The binder covers a patch of a peptidyl-prolyl cis-trans isomerase from Pseudomonadota where strands and a helix supply aromatic side chains and an aspartate, and the surrounding loops add aliphatic and basic residues.

Target sequence: MKTRLFAMALCFAGITHAQAAAAASSPITKLEVIDVKAGNGKVATTGSTVTVHYTGWLYDAKADKNHGTQFDSSVGKTPFSFPLGAKRVIKGWDAGVAGMKTGGKRTLIIPAEMAYGARGAGNVIPPDAPLVFDVELLDVK

Starting design, a helical minibinder of 71 residues: MKSEFELAKELKELMKKKVEEHFKKKGEEPPGREIVMIIVRNFLKKYYSKGTEEEIKEKFKEFLKEYLKKQ

The predicted pose of the binder on its target:
Amino acid sequence: MKTRLFAMALCFAGITHAQAAAAASSPITKLEVIDVKAGNGKVATTGSTVTVHYTGWLYDAKADKNHGTQFDSSVGKTPFSFPLGAKRVIKGWDAGVAGMKTGGKRTLIIPAEMAYGARGAGNVIPPDAPLVFDVELLDVK
Amino acid sequence: MKSEFELAKELKELMKKKVEEHFKKKGEEPPGREIVMIIVRNFLKKYYSKGTEEEIKEKFKEFLKEYLKKQ
Repeated sequence: MKTRLFAMALCFAGITHAQAAAAASSPITKLEVIDVKAGNGKVATTGSTVTVHYTGWLYDAKADKNHGTQFDSSVGKTPFSFPLGAKRVIKGWDAGVAGMKTGGKRTLIIPAEMAYGARGAGNVIPPDAPLVFDVELLDVK
Repeated sequence: MKSEFELAKELKELMKKKVEEHFKKKGEEPPGREIVMIIVRNFLKKYYSKGTEEEIKEKFKEFLKEYLKKQ
């Protein structure tokens, strides 16, 4: 009993931190898919090989368009190709690129569990980081 | 010295191979392919032109070793 009361006093800082985080902003728990531009070409379906340009940011609830620190961009460089729906990319990409048409653009707001999770990605993406991606679909094969 | 683009291609292939070997040994699925692009580009953003090509490759191998220990 005394240990639990002491743990509640230590949890004051932890509880306050968790409660403040929940009260100040809701955690990102679902993939949000925002169609910015409809494409007019082939539809990206499971089994297609898609080619995209992307720009990625850490999610920041207070930033314009939720753009925190930009960690990478393929724009002006080699586009990225992957087999859609094959679990060869983060879950947020497999789910968020599906249904795009060539020439289309989407903004994806991706919860950490559909991105890099508790592990993060080296010194680039911290643990439990939600992400924002702008994705342009260049080609479907 | 190779261009940053050409050096990036080499480092991406090295990392891809090492990541696949590491996760195969653990019996786990590797992270998504896009992470290799992201990590190599961020590494070269810091270290391209800050040494000889050989020094940069050695620094990347040490970085990759430490990265995989945490995976």

Every structure and outcome described here is a model's prediction, and none comes from an experiment.

The binder's second helix makes most of the starting interface. Its E34 lies among target F80, V89, I90, W93 and Y116, its I35, M37 and I38 add nonpolar contact, and its R41 pairs with target D72. Swaps always refer to the binder, and each trial is compared with the working design, the best variant up to that point.

## Trial 1: G32S

The prediction is that G32S greatly weakens binding. Binder G32, in the loop before helix 2, only grazes target R88, V89 and I90. With serine there, the binder cannot be placed reliably, so no new contacts explain the loss. The starting design stays.

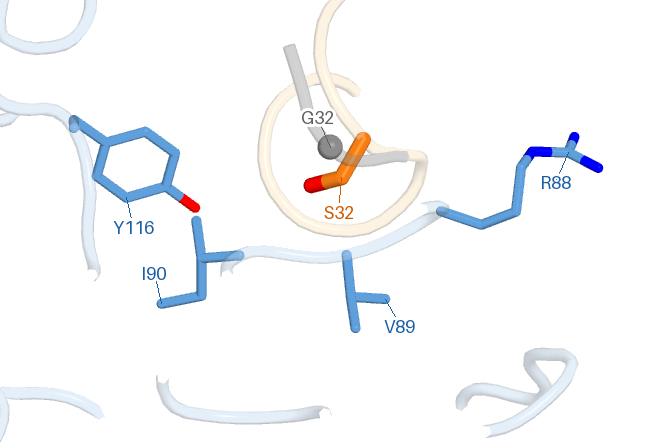
G32S overlaid on the earlier pose near target R88, V89 and I90, with the old side chain gray, the new one orange and target residues blue. Dashes in these pictures mark polar contacts in a single prediction; some don't hold up in repeat predictions, and the text doesn't count them.

## Trial 2: F5D and I35L

Computed for F5D with I35L: much weaker binding. Binder F5, on helix 1, brushes target T78, while binder I35 rests against target Y116 and A121. The variant has no dependable pose, and the loss cannot be assigned to either swap. Neither is kept.

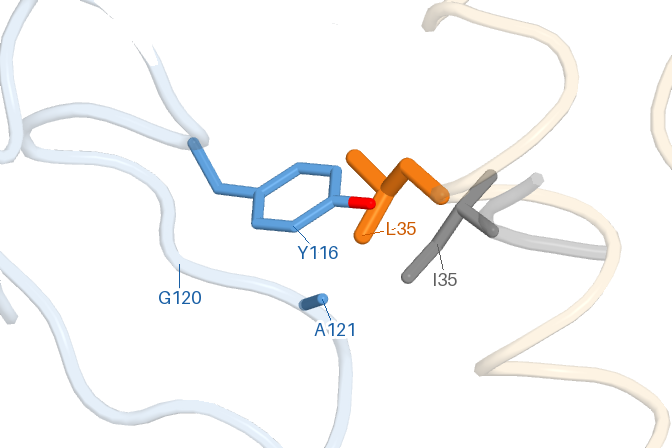
I35L overlaid on the earlier pose, beside target Y116, G120 and A121.

## Trial 3: R33M

With R33M, the binder is expected to hold the target about as firmly. Binder R33, on helix 2, forms a backbone-to-backbone hydrogen bond with target R88 but brings two positive charges together. Methionine keeps the bond, removes the charge and reaches target F80 and F82. Binder I38 loses target V124, which may offset those gains. The swap is not kept.

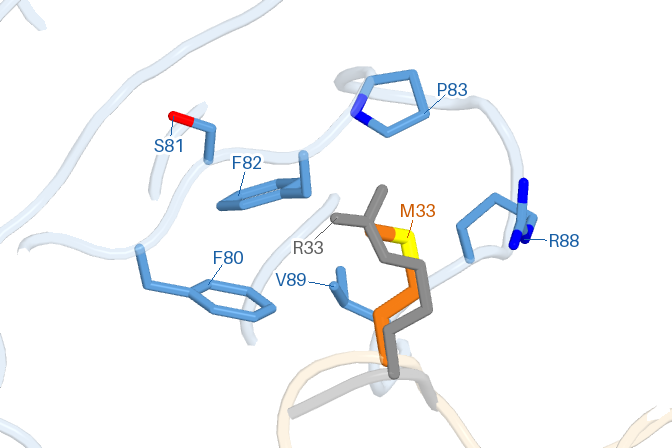
R33M with target F80, F82 and R88.

## Trial 4: F5D and G32S

The modeled complex suggests that F5D with G32S greatly tightens binding. Where phenylalanine made only glancing contact, binder D5 lies against target K77 and T78 and hydrogen-bonds to both the side chain and backbone of T78. A small acid plausibly suits this polar, basic loop. Binder S32 settles against target V89.

Elsewhere, binder K9, I38 and R41 gain packing with target T78, Y54 and D72 respectively, while binder E34 and I38 lose it with target Y116 and V124. G32S alone and F5D with I35L both fare badly, so the benefit appears to depend on the combination. Both swaps enter the working design.

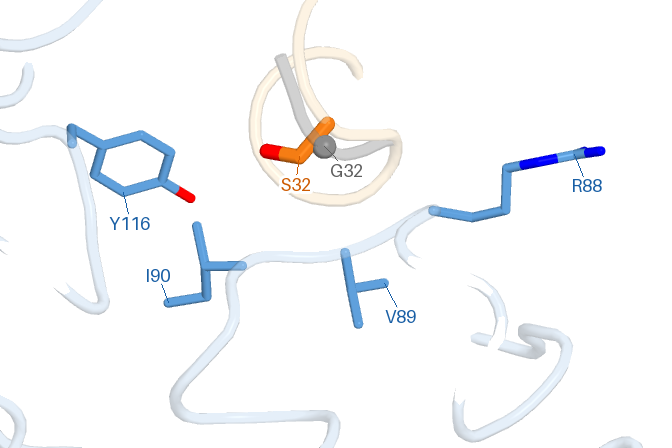
G32S with target R88, V89, I90 and Y116.

## Trial 5: R41Q and Q71W

Following R41Q and Q71W, the complex shows severely impaired predicted binding. Binder R41 has a salt bridge to target D72 and a hydrogen bond to target Y54. The variant sits differently, with Q41 against target K62 and its terminal tryptophan contacting target G122, P126 and P127. Losing the D72 anchor may allow the move, or the tryptophan may drive it. Both swaps are dropped.

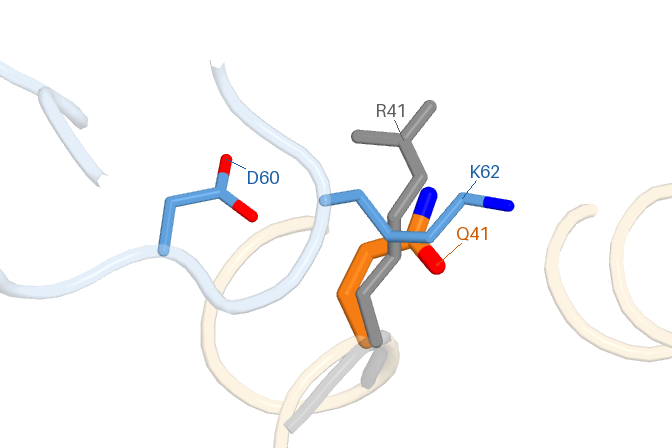
R41Q near target D60 and K62, with the old binder overlaid on the new pose.

## Trial 6: E34Q and N42L

The expectation is that E34Q with N42L sharply weakens binding. Binder E34 hydrogen-bonds to target Y116 and the backbone of target I90, and binder N42, further along helix 2, bonds to the backbone of target F71. Glutamine removes a charge, and leucine's side chain cannot hydrogen-bond. Either could matter, but no reliable pose emerges. The working design stands.

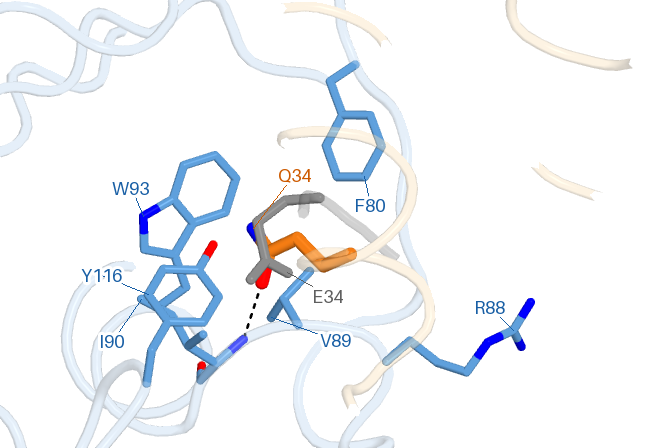
E34Q with target F80, I90, W93 and Y116.

## Trial 7: R33M and I38Y

Computed for R33M with I38Y: far weaker binding, with no settled placement. Binder I38 fits against target Y54, F71 and D72. Since R33M is roughly neutral in the starting design, suspicion falls on the tyrosine, which may be too bulky for this space. Neither swap is kept.

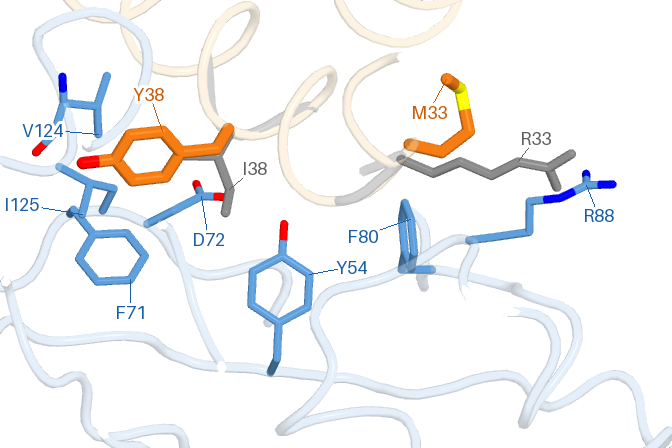
I38Y and R33M overlaid on the earlier pose, with target Y54, F71, D72, F80 and R88.

## Trial 8: D5F and K9M

With D5F and K9M, the binder is predicted to hold the target much less firmly. Both helix 1 positions contact target T78, and phenylalanine cannot reproduce the aspartate's hydrogen bonds. The pose becomes uncertain, as in trial 1, which also combines binder F5 and S32, although K9M may contribute. Binder D5 and K9 stay.

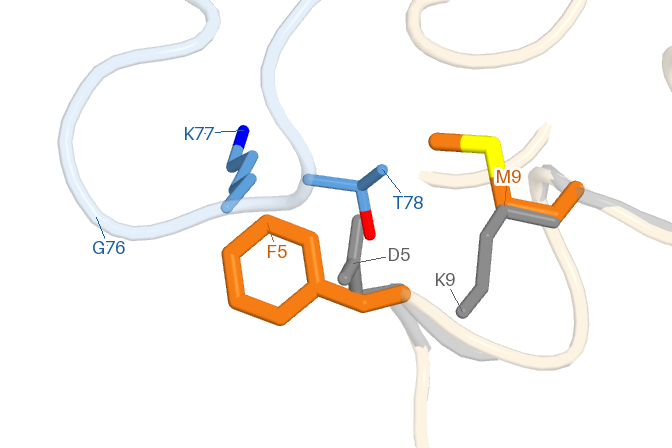
D5F and K9M overlaid on the earlier pose, beside target G76, K77 and T78.

## Trial 9: E34I and R41D

Modeling suggests that E34I with R41D greatly loosens binding, leaving no trustworthy pose. Isoleucine lacks the carboxylate that bonds to target I90 and Y116, and aspartate would face target D72 with a like charge instead of a salt bridge. Either is a plausible cause, and both swaps are dropped.

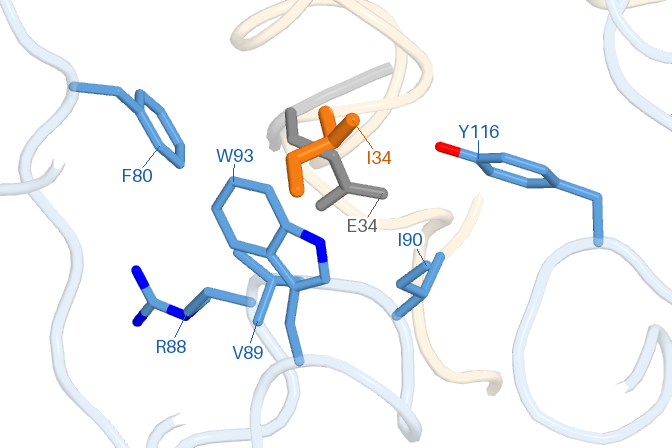
E34I with target F80, I90, W93 and Y116.

## Trial 10: I35L

Following I35L, the complex shows improved predicted binding. Leucine touches the same target residues as isoleucine, Y116 and A121, and binder I38 loses target Y54, so the contacts do not explain the gain. Leucine's greater preference for helices may help. Its poor showing alongside F5D in trial 2 suggests that the background matters. I35L joins the working design.

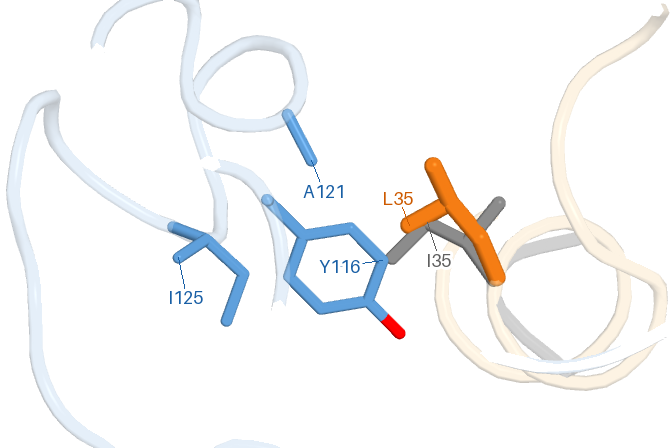
I35L with target Y116, A121 and I125.

## Trial 11: R33K and E34K

The prediction is that R33K with E34K weakens binding severely. Lysine at binder position 33 retains the positive charge near target R88. At 34 it replaces a hydrogen-bond acceptor with a cation in a largely nonpolar pocket, which seems the likelier problem, though there is no firm pose to confirm it. Neither swap is kept.

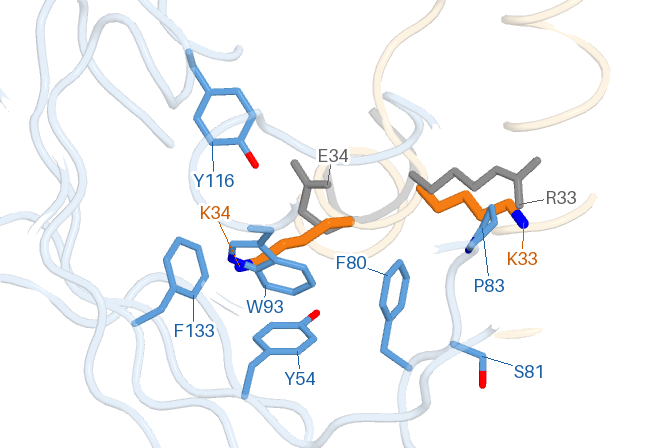
E34K and R33K overlaid on the earlier pose, with target Y54, F80, W93 and Y116.

## Trial 12: L35E and R41K

Computed for L35E with R41K: much weaker binding and an unresolved placement. Glutamate puts a charge where leucine meets target Y116 and A121. Lysine stays positive but may not span target Y54 and D72 as arginine does. The two effects cannot be separated, and the working design is unchanged.

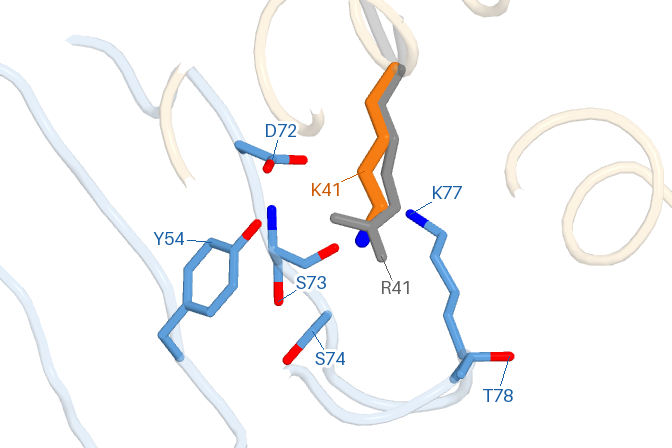
R41K overlaid on the earlier pose, with target Y54, D72, S74 and K77.

## Trial 13: I38Y and N42F

With I38Y and N42F, the binder is expected to hold the target far less firmly, and it finds no convincing pose. Two rings may crowd the surface around target F71, and phenylalanine gives up the asparagine's bond to that backbone. Tyrosine at binder position 38 again accompanies a large loss, again with a second swap. Both are dropped.

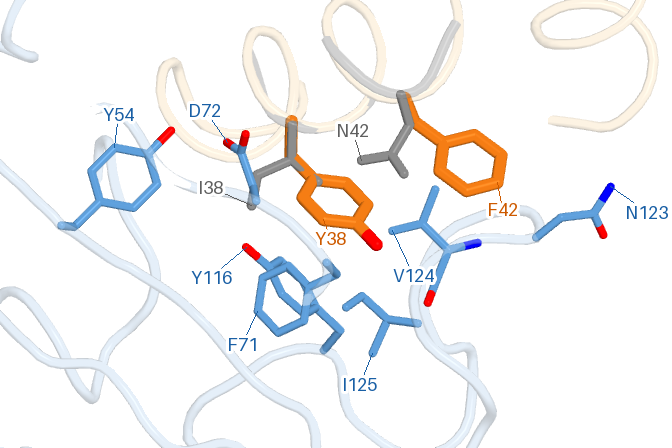
I38Y and N42F overlaid on the earlier pose, with target Y54, F71, D72 and V124.

## Trial 14: E34D

The modeled complex suggests that E34D greatly loosens binding. Aspartate keeps the charge and the hydrogen bonds to target I90 and Y116, but it loses target F80 and leans on Y116. Binder I38 also picks up target Y116 and V124. The shorter side chain may force helix 2 into a poorer fit to preserve those bonds. Binder E34 stays.

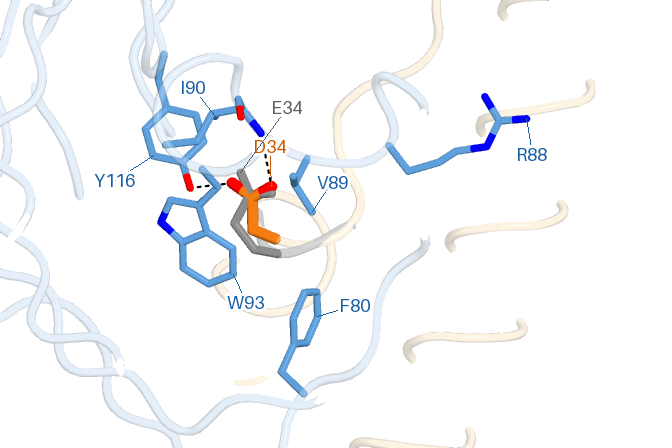
E34D with target F80, I90, W93 and Y116.

## Trial 15: R33L and R41H

Following R33L and R41H, the complex shows better computed binding. Binder L33 keeps the backbone bond to target R88 and adds contact with target F80, while binder E20, on helix 1, gains a salt bridge to R88. Binder H41 holds target D72 by a hydrogen bond instead of a salt bridge and gives up target Y54 and S74.

Together the swaps remove positive charge from beside target R88 and K77. That may explain the gain, although R33M alone brings no clear benefit and neither swap here is tested separately. Both enter the working design.

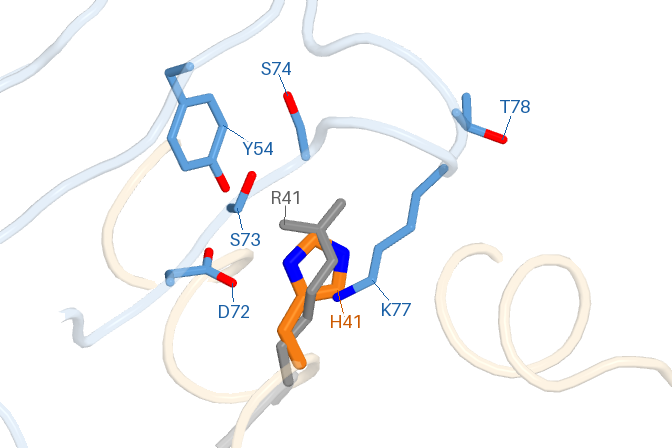
R41H with target Y54, D72, S74 and K77.

## Trial 16: E20V and E34Y

The expectation is that E20V with E34Y greatly weakens binding. Valine cannot form the salt bridge to target R88, and tyrosine may overfill the glutamate's pocket by target W93 and Y116. With no reliable pose, both explanations remain inferences. Neither swap is kept.

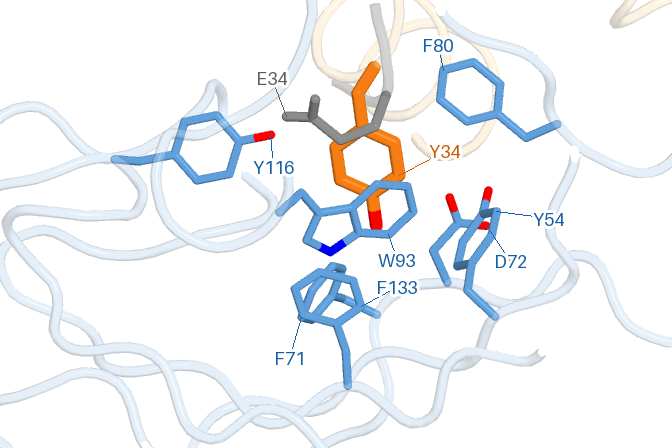
E34Y with target Y54, F80, W93, Y116 and F133.

## Trial 17: E34L and H41D

Computed for E34L with H41D: far weaker binding. Binder L34 nestles among target Y54, F80, I90, W93 and F133 but loses the glutamate's hydrogen bonds. Binder D41 gains a salt bridge to target K77 while pressing a negative charge against target D72. New hydrogen bonds from binder S32 and the L35 backbone to target Y116 apparently do not compensate. Both swaps are dropped.

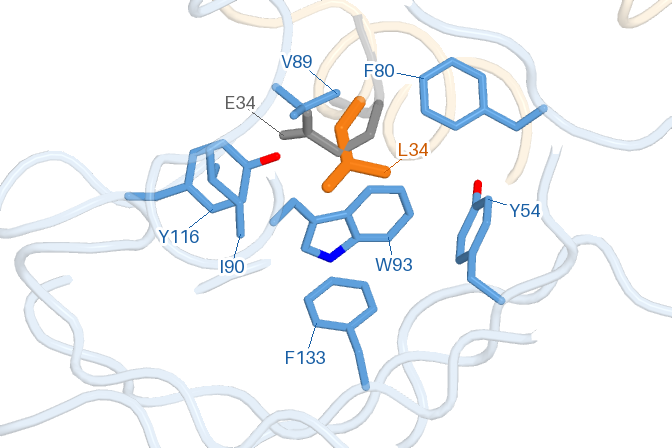
E34L with target Y54, F80, I90, W93 and F133.

## The final design and what the target favors

The best design overall is that of trial 15. It carries F5D, G32S, R33L, I35L and R41H and is predicted to bind far better than the start.

Final sequence: MKSEDELAKELKELMKKKVEEHFKKKGEEPPSLELVMIIVHNFLKKYYSKGTEEEIKEKFKEFLKEYLKKQ

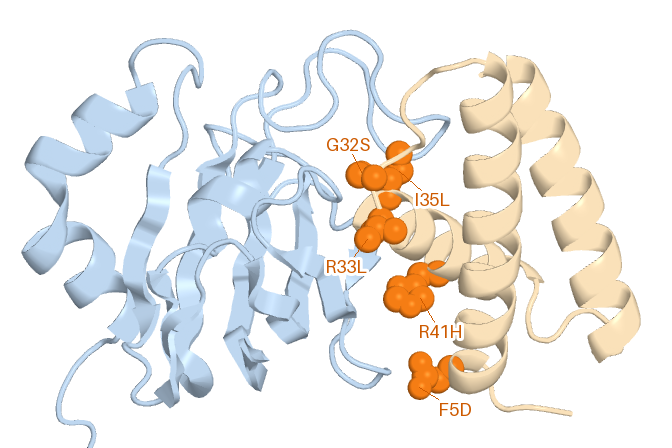
The final complex, with the target pale blue, the binder pale orange and side chains that differ from the start as orange spheres.

The predictions favor an interface built on helix 2, with glutamate at binder position 34 reaching into the aromatic pocket to bond with target I90 and Y116. Every variant that replaces it fares far worse, though only E34D isolates the position. Around it, they favor nonpolar side chains of moderate size: binder L33 and M37 on target F80, L35 on target Y116 and A121, and I38 on target F71 and D72.

Further out, the favored contacts are polar: binder H41 with target D72, N42 with the backbone of target F71, and E20 with target R88. Binder D5 bonds to target T78 and is best kept together with S32, as H41 is with L33.

Mostly on the evidence of paired swaps, the predictions argue against aromatic rings at binder positions 38 and 42, an acid at 35 or 41, and trading the hydrogen bonds of E34 for nonpolar packing.